Tuning a minibinder against a STAS domain-containing protein

The starting design was an 87-residue minibinder that laid its fourth strand alongside the N-terminal strand of its target, a STAS domain-containing protein from unclassified Acidobacteriota. All structures and binding outcomes described here were computed, and none came from an assay.

Target sequence: MTGLTWLRRRGPWHIETRSMADWQILQVRGKFVSGEPHKRFLEAADGLLQSGARRVVVDLTESLLADDSVASAATEVYHKAREKGVEIRFIVQPGQAGGYYHMAGLEMTIPTFSRLNGAIEI

Starting binder sequence: SVEVEEIETKTPGTKTRVIIVSYRKGDKIVVKIRIVIKSGDEEEVLTLDTEVKSKKKLEKFKAVARMVARDPKKMPIAYAQFAKLMQ

Computed backbone of the complex, before any changes:
Amino acid sequence: MTGLTWLRRRGPWHIETRSMADWQILQVRGKFVSGEPHKRFLEAADGLLQSGARRVVVDLTESLLADDSVASAATEVYHKAREKGVEIRFIVQPGQAGGYYHMAGLEMTIPTFSRLNGAIEI
Amino acid sequence: SVEVEEIETKTPGTKTRVIIVSYRKGDKIVVKIRIVIKSGDEEEVLTLDTEVKSKKKLEKFKAVARMVARDPKKMPIAYAQFAKLMQ
């Protein structure tokens, strides 16, 4: 089975990057709140964008506890991806992270999906 | 027939373990790499599983893994290089 995965974690908080076909999947698990989780997410996303990734999916479906930093982080990453010509999509489901994402209206601007299979195209 | 290379390096505040497993499978070489970096309460784990057609390409994967063993701050670079090599 072919695969490449990079897990980063601190306590109950995890960030995972994995390659699938032409997509790089950046997944956040656990807390997505202001402070270290927010900072580490931005660093991971920035690293992907600078690495030459051309297609990125941000998966927020496992962010079980969140605050409004989700919206600002998603907005920042989206704009950075646009500046670099990187295609970026978000996976969001009902919950705290999805709620903040939706309240900021981000699905009106950012390509947003409810499942990974819908977010990646072959 | 299975080759295992394991590198453990330790600097103040950081411990890095790199494991490279390779073996022949038919006309291909299976490559499995695991890199674990522990710094304080933070942990990074890179896992790679692929097949290559030549020993020359196997050595490229090994070189990237060894780079992280020497300099764990280069994990982001290593990830990008692994992703490119797997294409």
């Amino acid at each position: 089975m072919t695969g490449l995965t990079w897990l980063r974690r601190r306590g109950p908080w995890h960030i995972e990057t994995r390659s699938m076909a032409d997509w790089q999947i950046l997944q956040v698990r656990g807390k997505f709140v202001s402070g270290e989780p927010h900072k580490r997410f931005l660093e991971a996303a920035d690293g992907l964008l600078q690495s030459g990734a051309r297609r990125v999916v941000v998966d927020l479906t496992e962010s079980l506890l969140a605050d409004d930093s989700v919206a600002s982080a998603a907005t920042e990453v989206y704009h950075k991806a646009r500046e670099k010509g990187v295609e970026i999509r978000f996976i969001v489901q009902p919950g705290q992270a999805g709620g903040y994402y939706h309240m900021a209206g981000l699905e009106m601007t950012i390509p947003t999906f409810s499942r990974l299979n819908g977010a990646i195209e072959i | 027939s299975v080759e295992v290379e394991e590198i453990e390096t330790k600097t103040p505040g950081t411990k890095t373990r790199v494991i490279i497993v390779s073996y022949r499978k038919g006309d291909k070489i299976v490559v499995k790499i695991r890199i674990v970096i522990k710094s304080g309460d933070e942990e990074e784990v890179l896992t790679l599983d692929t097949e290559v057609k030549s020993k020359k390409k196997l050595e490229k994967f090994k070189a990237v893994a060894r780079m992280v063993a020497r300099d764990p701050k280069k994990m982001p670079i290593a990830y990008a290089q692994f992703a490119k090599l797997m294409q």

Binder Glu43, Val45, Thr47 and Asp49 made backbone hydrogen bonds with target Arg9, Leu7, Thr5 and Gly3, respectively, and binder Asp41, Glu42 and Glu43 formed salt bridges with target arginines. The binder's second helix covered target Leu4 and Trp6 with Met75, Pro76, Tyr79, Phe82 and Met86. Each mutant was built from, and compared with, the best design up to that point, called the reference. All swaps were in the binder.

1. E44Y with M86Y, set against the reference, was predicted to bind far more weakly. Binder Glu44 had hydrogen-bonded to target Trp6 and rested against target Arg8, while binder Met86 had covered target Thr2, Gly3 and Leu4. The mutant could not be placed reliably. Rigid rings may have fitted poorly where flexible chains had lain, but neither swap could be singled out.

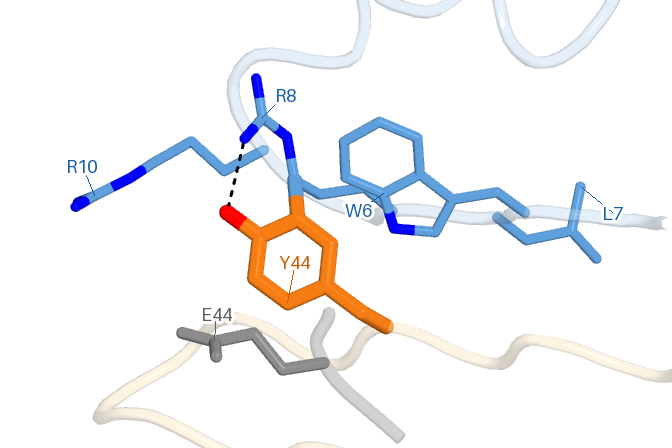
E44Y beside target Trp6, Arg8 and Arg10, with the old side chain gray, the new one orange and target residues blue. Throughout, dashed lines are the polar contacts of just the one model drawn; a bond that most other predictions lack is treated as absent in the text.

2. Owing to P76A and Y79F, the modelled complex weakened greatly. Binder Pro76 had leaned on target Trp6, and binder Tyr79 had contacted target Leu4 and Trp6 while hydrogen-bonding to target Ser19 and Gln24. The swaps removed a small ring and a hydroxyl together, and without a dependable structure their shares of the loss remained unknown.

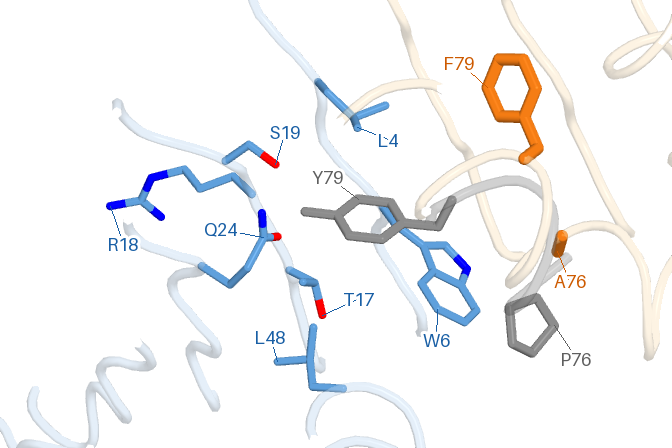
Y79F and P76A near target Leu4, Trp6, Ser19 and Gln24, with the mutant laid onto the earlier design's pose.

3. For L46K with D49H, the prediction was much weaker binding than the reference. Binder Leu46 had lain against target Leu4, a hydrophobic partner probably ill suited to a charged lysine. Binder Asp49 had bonded to target Gly3 through its backbone, as histidine also could in principle, but no convincing arrangement emerged.

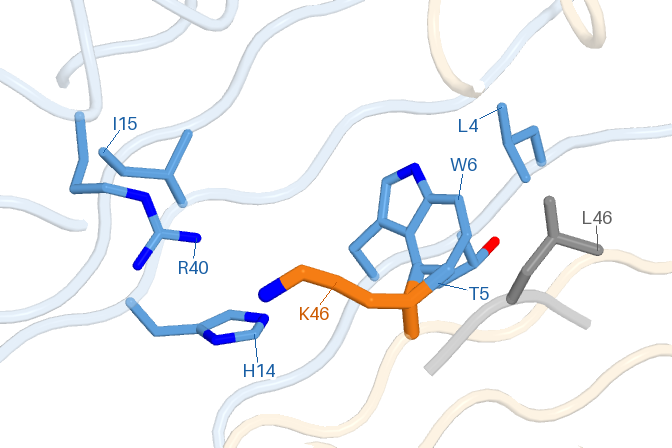
L46K beside target Leu4, Thr5 and Trp6.

4. With K32E and D49N, the binder was predicted to hold the target more tightly. Binder Lys32 had lacked a steady partner, whereas Glu32 formed a salt bridge with target Arg18 and lay against target Met20. Binder Asn49 kept the backbone bond to target Gly3. The binder shifted, bringing its Val4 to target Asn117 and its Arg17 to target Thr61 and Glu62, while its Asp41 and Glu42 gave up salt bridges to target Arg10 and Arg40, respectively. Charge matching was a plausible cause, though not isolated. Both swaps were carried forward.

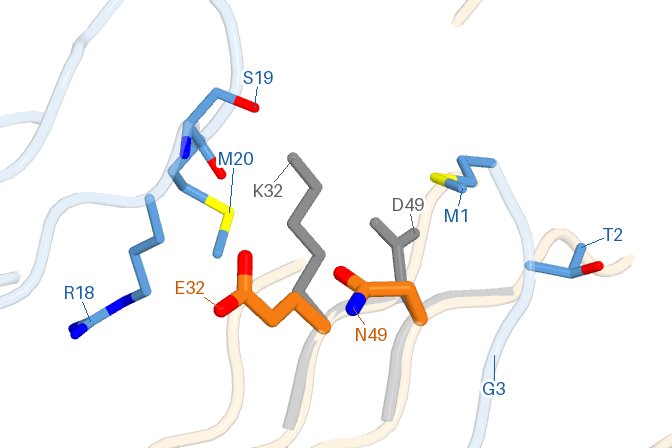
D49N and K32E near target Gly3, Arg18 and Met20, with the old binder laid onto the new pose.

5. The binder received R17Y and R34H, and the outcome was a steep decline in predicted binding. Binder Arg17 had formed salt bridges with target Asp59 and Glu62, and binder Arg34 with target Glu16. Tyrosine and a mostly neutral histidine could hardly replace those charges, which may explain why no reliable complex was found.

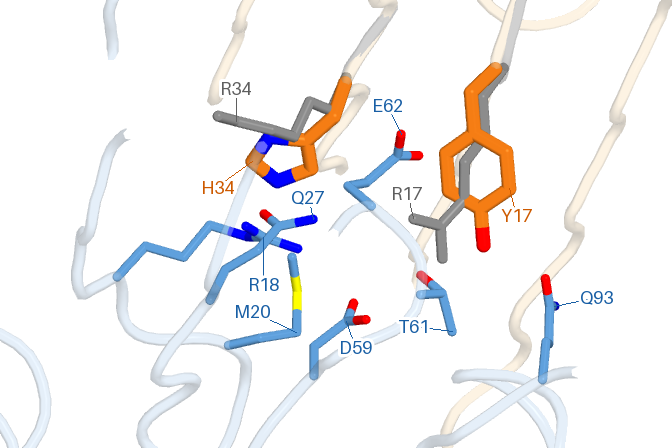
R17Y and R34H near target Arg18, Asp59 and Glu62, with the mutant laid onto the earlier design's pose.

6. E43W with Y79E, compared with the reference, was computed to bind far more weakly. Binder Glu43 had paired with target Arg29, and binder Tyr79 had covered target Leu4 and Trp6. The mutant's placement was uncertain, but both swaps looked mismatched: a bulky ring among arginines, and an acid against a hydrophobic patch.

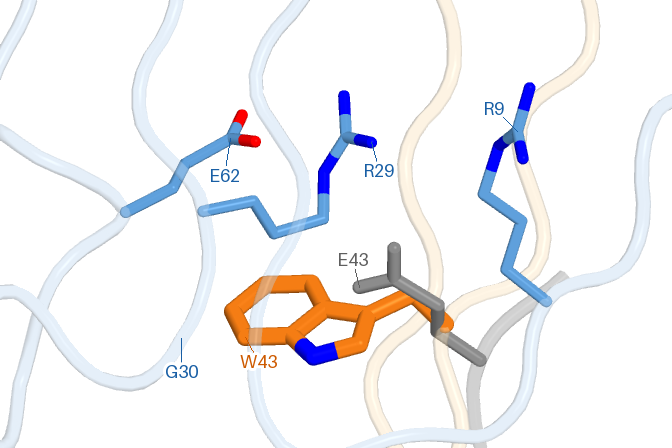
E43W beside target Arg9 and Arg29.

7. Owing to V4G and R17K, the modelled complex strengthened greatly. Binder Val4 had contacted target Leu116, Asn117 and Ile120; Gly4 instead made a backbone hydrogen bond to target Arg115. Binder Lys17 retained the salt bridge to target Glu62 but dropped the links to target Asp59 and Thr61. Meanwhile binder Val2, Val21 and Tyr23 settled onto target Asn117, Leu116 and Ile122, respectively. Removing a side chain may have let these surfaces close together, although lysine could also have contributed. This mutant became the reference.

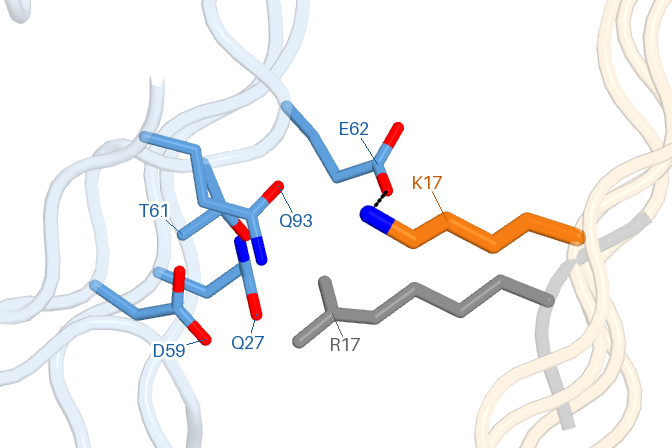
R17K beside target Asp59, Thr61 and Glu62.

8. For G4F with L46S, the computed verdict was much weaker binding. Binder Phe4 contacted target Leu116, Asn117 and Ile120, but the bond to target Arg115 disappeared, and binder Val2 and Val21 lost contacts on that same patch, as though the ring had displaced them. Binder Ser46 exchanged leucine's packing against target Leu4 for contact with target Trp6 and a hydrogen bond to the backbone of target Thr5.

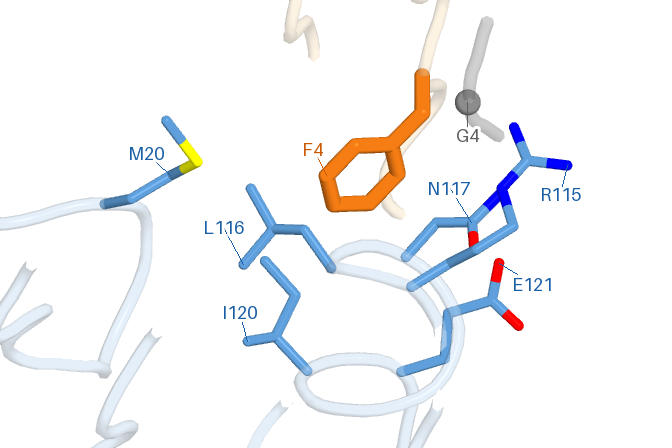
G4F beside target Arg115, Leu116, Asn117 and Ile120.

9. With D27K and L48V, the binder was predicted to hold about as tightly as before. Binder position 27 sat in a loop and had no lasting target contact with either charge. The shorter Val48 only grazed target Gly3 and Leu4, suggesting that leucine's fuller packing against the latter was dispensable. The reference was retained.

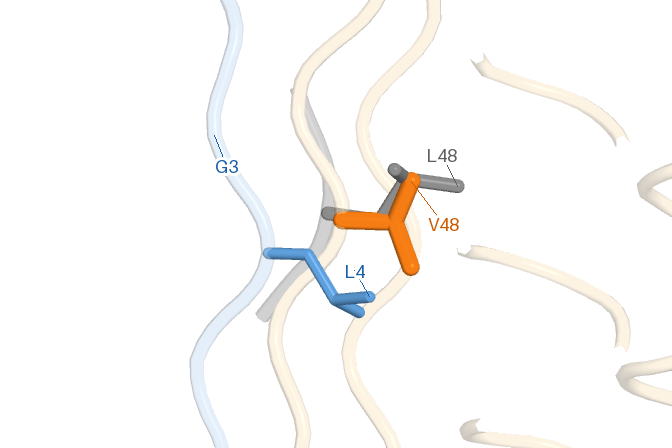
L48V beside target Gly3 and Leu4.

10. The swaps E3K and Y79F were made, and predicted binding fell sharply. Binder Phe79 covered target Leu4 and Trp6 as tyrosine had, and binder position 3 merely went from brushing target Asn117 to brushing target Glu121. These local changes explained little. Elsewhere, despite some new contacts, binder Val2, Val21 and Tyr23 left target Asn117, Leu116 and Ile122.

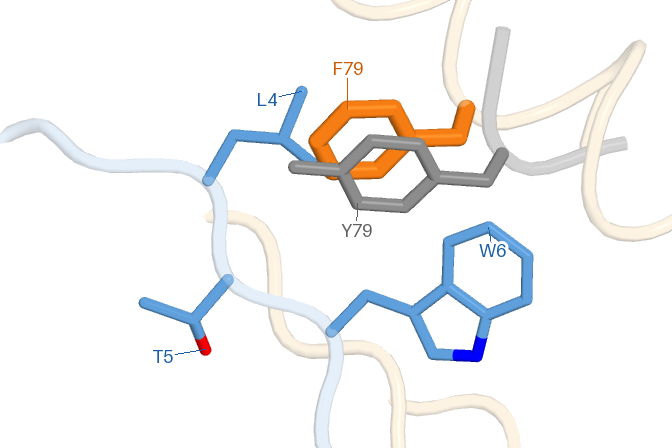
Y79F beside target Leu4, Thr5 and Trp6.

11. E32Q with N49D, against the reference, gave far weaker predicted binding. Binder Gln32 still touched target Met20 and hydrogen-bonded to the backbone of target Ala21, but a neutral amide could not keep the salt bridge to target Arg18. Binder Asp49 preserved the backbone pairing, while binder Val2 and Val21 lost packing. The result was consistent with a useful charge at position 32, though position 49 had again changed alongside it.

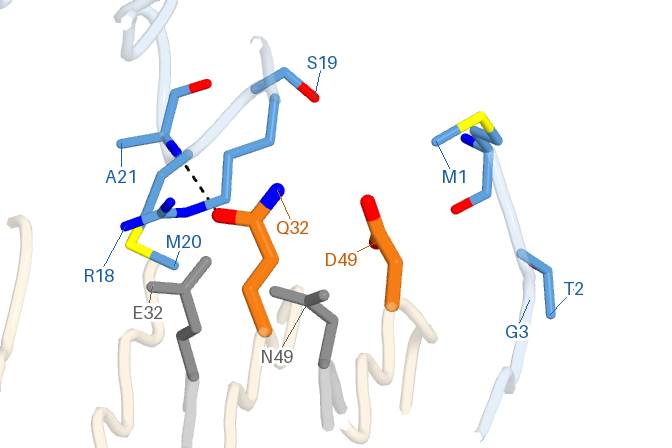
E32Q and N49D near target Gly3, Arg18, Met20 and Ala21.

12. Owing to E5T and T50S, the modelled complex became much weaker. Binder Glu5 had made no steady contact, and its replacement only skimmed target Asn117; binder position 50 grazed target Thr2 with either side chain. Binder Val2, Val21 and Tyr23 again lost contacts near the target's C-terminus, but the swapped sites offered no clear reason.

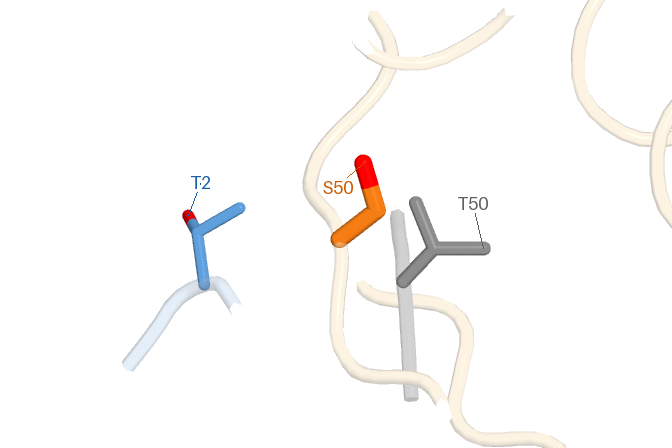
T50S beside target Thr2.

13. For Y23W with E42R, the prediction was greatly weakened binding. Binder Tyr23 had rested on target Ile122, whereas the larger tryptophan found no stable partner. Binder Glu42 had formed salt bridges with target Arg8 and Arg10; Arg42 lost both and brought its positive charge near target Arg40. The binder shifted, and its Lys17 lost the bridge to target Glu62. Repulsion and lost packing may both have contributed.

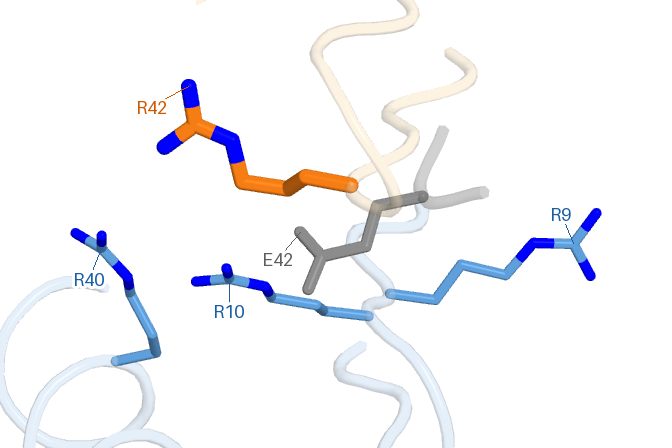
E42R near target Arg9, Arg10 and Arg40, with the old binder laid onto the new pose.

14. With G4L and N49W, the binder was expected to hold far less tightly. Binder Trp49 kept the backbone bond to target Gly3 and added packing against target Met1 and Thr2. The leucine at binder position 4 met target Leu116 and Asn117, but the bond to target Arg115 vanished, as did contacts from binder Val2 and Val21. The resemblance to G4F suggested crowding, though neither swap at position 4 was tested alone.

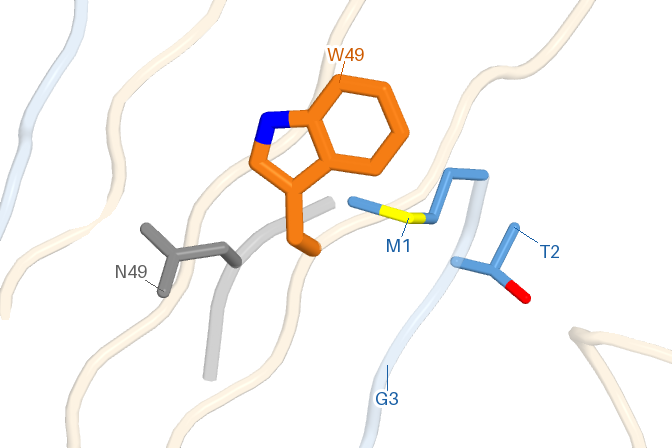
N49W beside target Met1, Thr2 and Gly3.

15. The binder was given E42R and E43L, and the outcome was a large drop in computed binding. Binder Glu42 had paired with target Arg8 and Arg10, and binder Glu43 with target Arg29. No trustworthy structure resulted. Removing two acids and adding a positive charge probably spoiled the match to this arginine-rich surface.

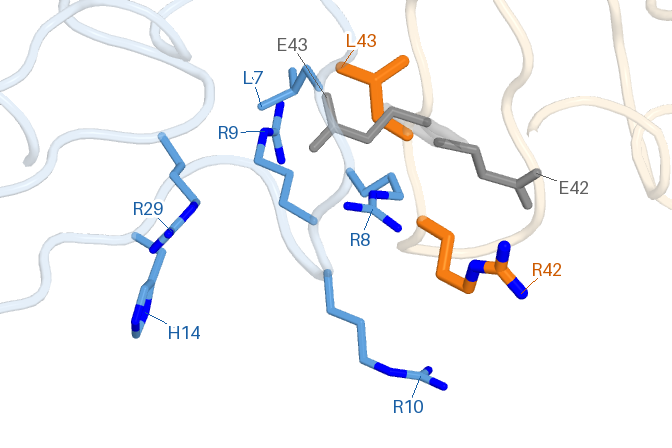
E43L and E42R near target Arg8, Arg9, Arg10 and Arg29.

16. D41S with L48K, measured in the model against the reference, was predicted to bind far more weakly. Binder Asp41 had made a backbone hydrogen bond with target Gly11, and binder Leu48 had touched target Leu4. Neither replacement kept a steady contact, and the binder sat in a different pose. Since valine had been tolerated at position 48, any harm there more likely came from lysine's charge or length than from lost packing.

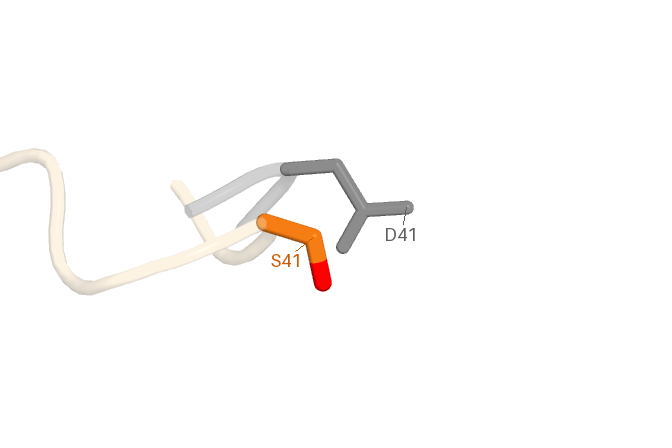
D41S, with the old binder laid onto the new pose and no target residue close enough to be drawn.

17. Owing to V2P and P76F, the predicted complex weakened substantially. Binder Val2 had nestled among target Asn117, Ile120 and Ile122, and proline held none of them. Binder Phe76 stayed on target Trp6 and also reached target Gly47, but the binder shifted, losing its Lys17 salt bridge and its Val21 packing. Either the lost anchor or the added bulk could have moved it.

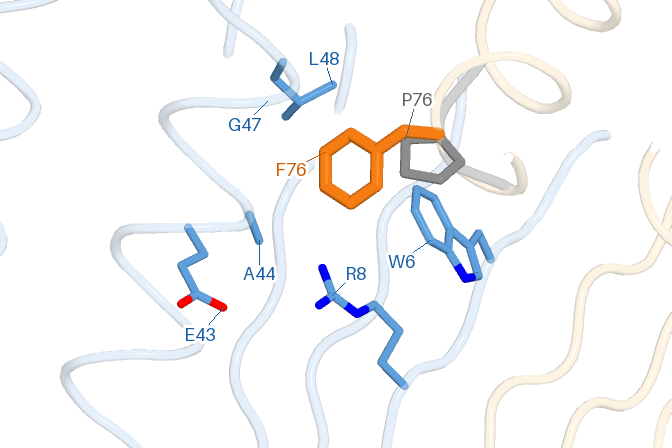
P76F near target Trp6 and Gly47, with the old binder laid onto the new pose.

18. For K38R with L48V, the computed verdict was improved binding. Binder Lys38 had lain against target Leu64; Arg38 instead hydrogen-bonded to the backbone of target Gly11. Binder Arg34 gained a hydrogen bond to target Gln27, and binder Asp41 gained contact with target Pro12. Binder Val48 again made only glancing contact. Because L48V had seemed neutral in mutant 9, arginine probably supplied the gain, perhaps by securing the target's loop with its guanidinium group. Both swaps were kept.

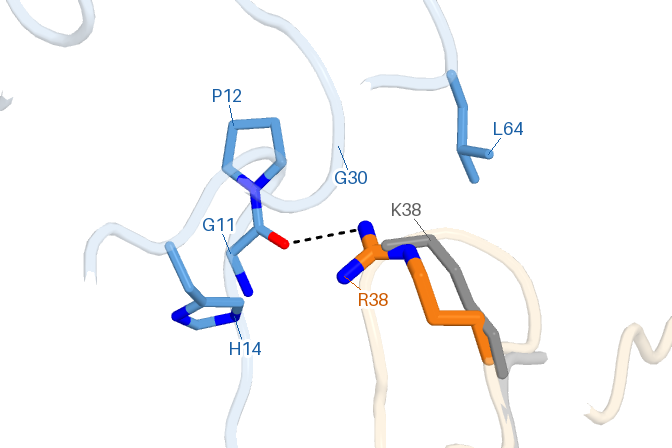
K38R beside target Gly11, Pro12 and Leu64.

19. With M75Y and Y79F, the binder was predicted to hold about as tightly as the reference, which stayed in place. Binder Tyr75 contacted target Trp6 as methionine had, and binder Phe79 still covered target Leu4 and Trp6, although binder Glu44 and Leu46 lost some packing. The hydroxyl of Tyr79 thus seemed dispensable here, a caution against blaming Y79F alone for mutants 2 and 10.

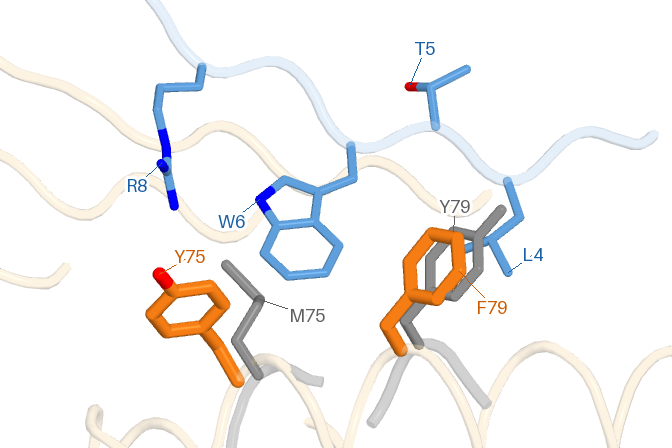
Y79F and M75Y near target Leu4, Trp6 and Arg8.

The best design overall was mutant 18, which carried V4G, R17K, K32E, K38R, L48V and D49N. It was predicted to bind far better than the starting design, and its interface was modelled with confidence.

Final binder sequence: SVEGEEIETKTPGTKTKVIIVSYRKGDKIVVEIRIVIRSGDEEEVLTVNTEVKSKKKLEKFKAVARMVARDPKKMPIAYAQFAKLMQ

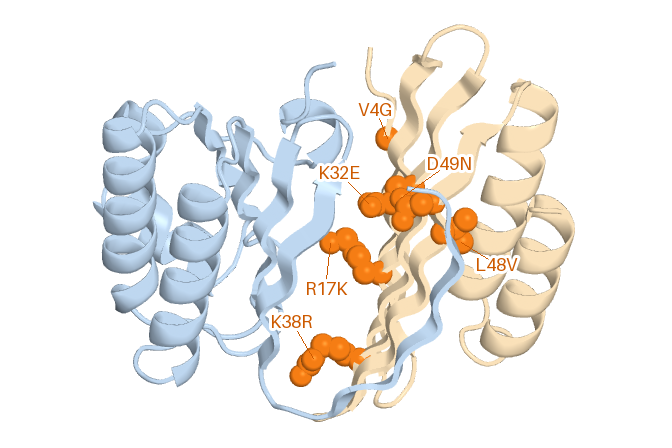
The whole final complex, with the target pale blue, the binder pale orange and side chains that differ from the start as orange spheres.

The predictions favored a binder that paired with the target's N-terminal strand through the backbone at positions 43, 45, 47 and 49, and covered target Leu4 and Trp6 with hydrophobic side chains at 46, 75, 76, 79, 82 and 86. Valine at 48 was tolerated, as was tyrosine at 75 together with phenylalanine at 79. Mutants that put a charge at 46, 48 or 79, or replaced Pro76, all fared poorly.

Around that core, the predictions favored complementary charge: acids at binder positions 32, 42 and 43 facing target Arg18, Arg10 and Arg29, and binder Lys17 and Arg34 facing target Glu62 and Glu16. Mutants that removed these charges lost predicted binding. Arginine was preferred at binder position 38, where it reached the backbone of target Gly11.

At the target's C-terminal patch, the favored arrangement was glycine at binder position 4, with binder Val2, Val21 and Tyr23 supplying the packing. Bulk at position 4 looked best avoided, even where it made contacts of its own. Since the swaps came in pairs, these preferences for single positions remained inferences.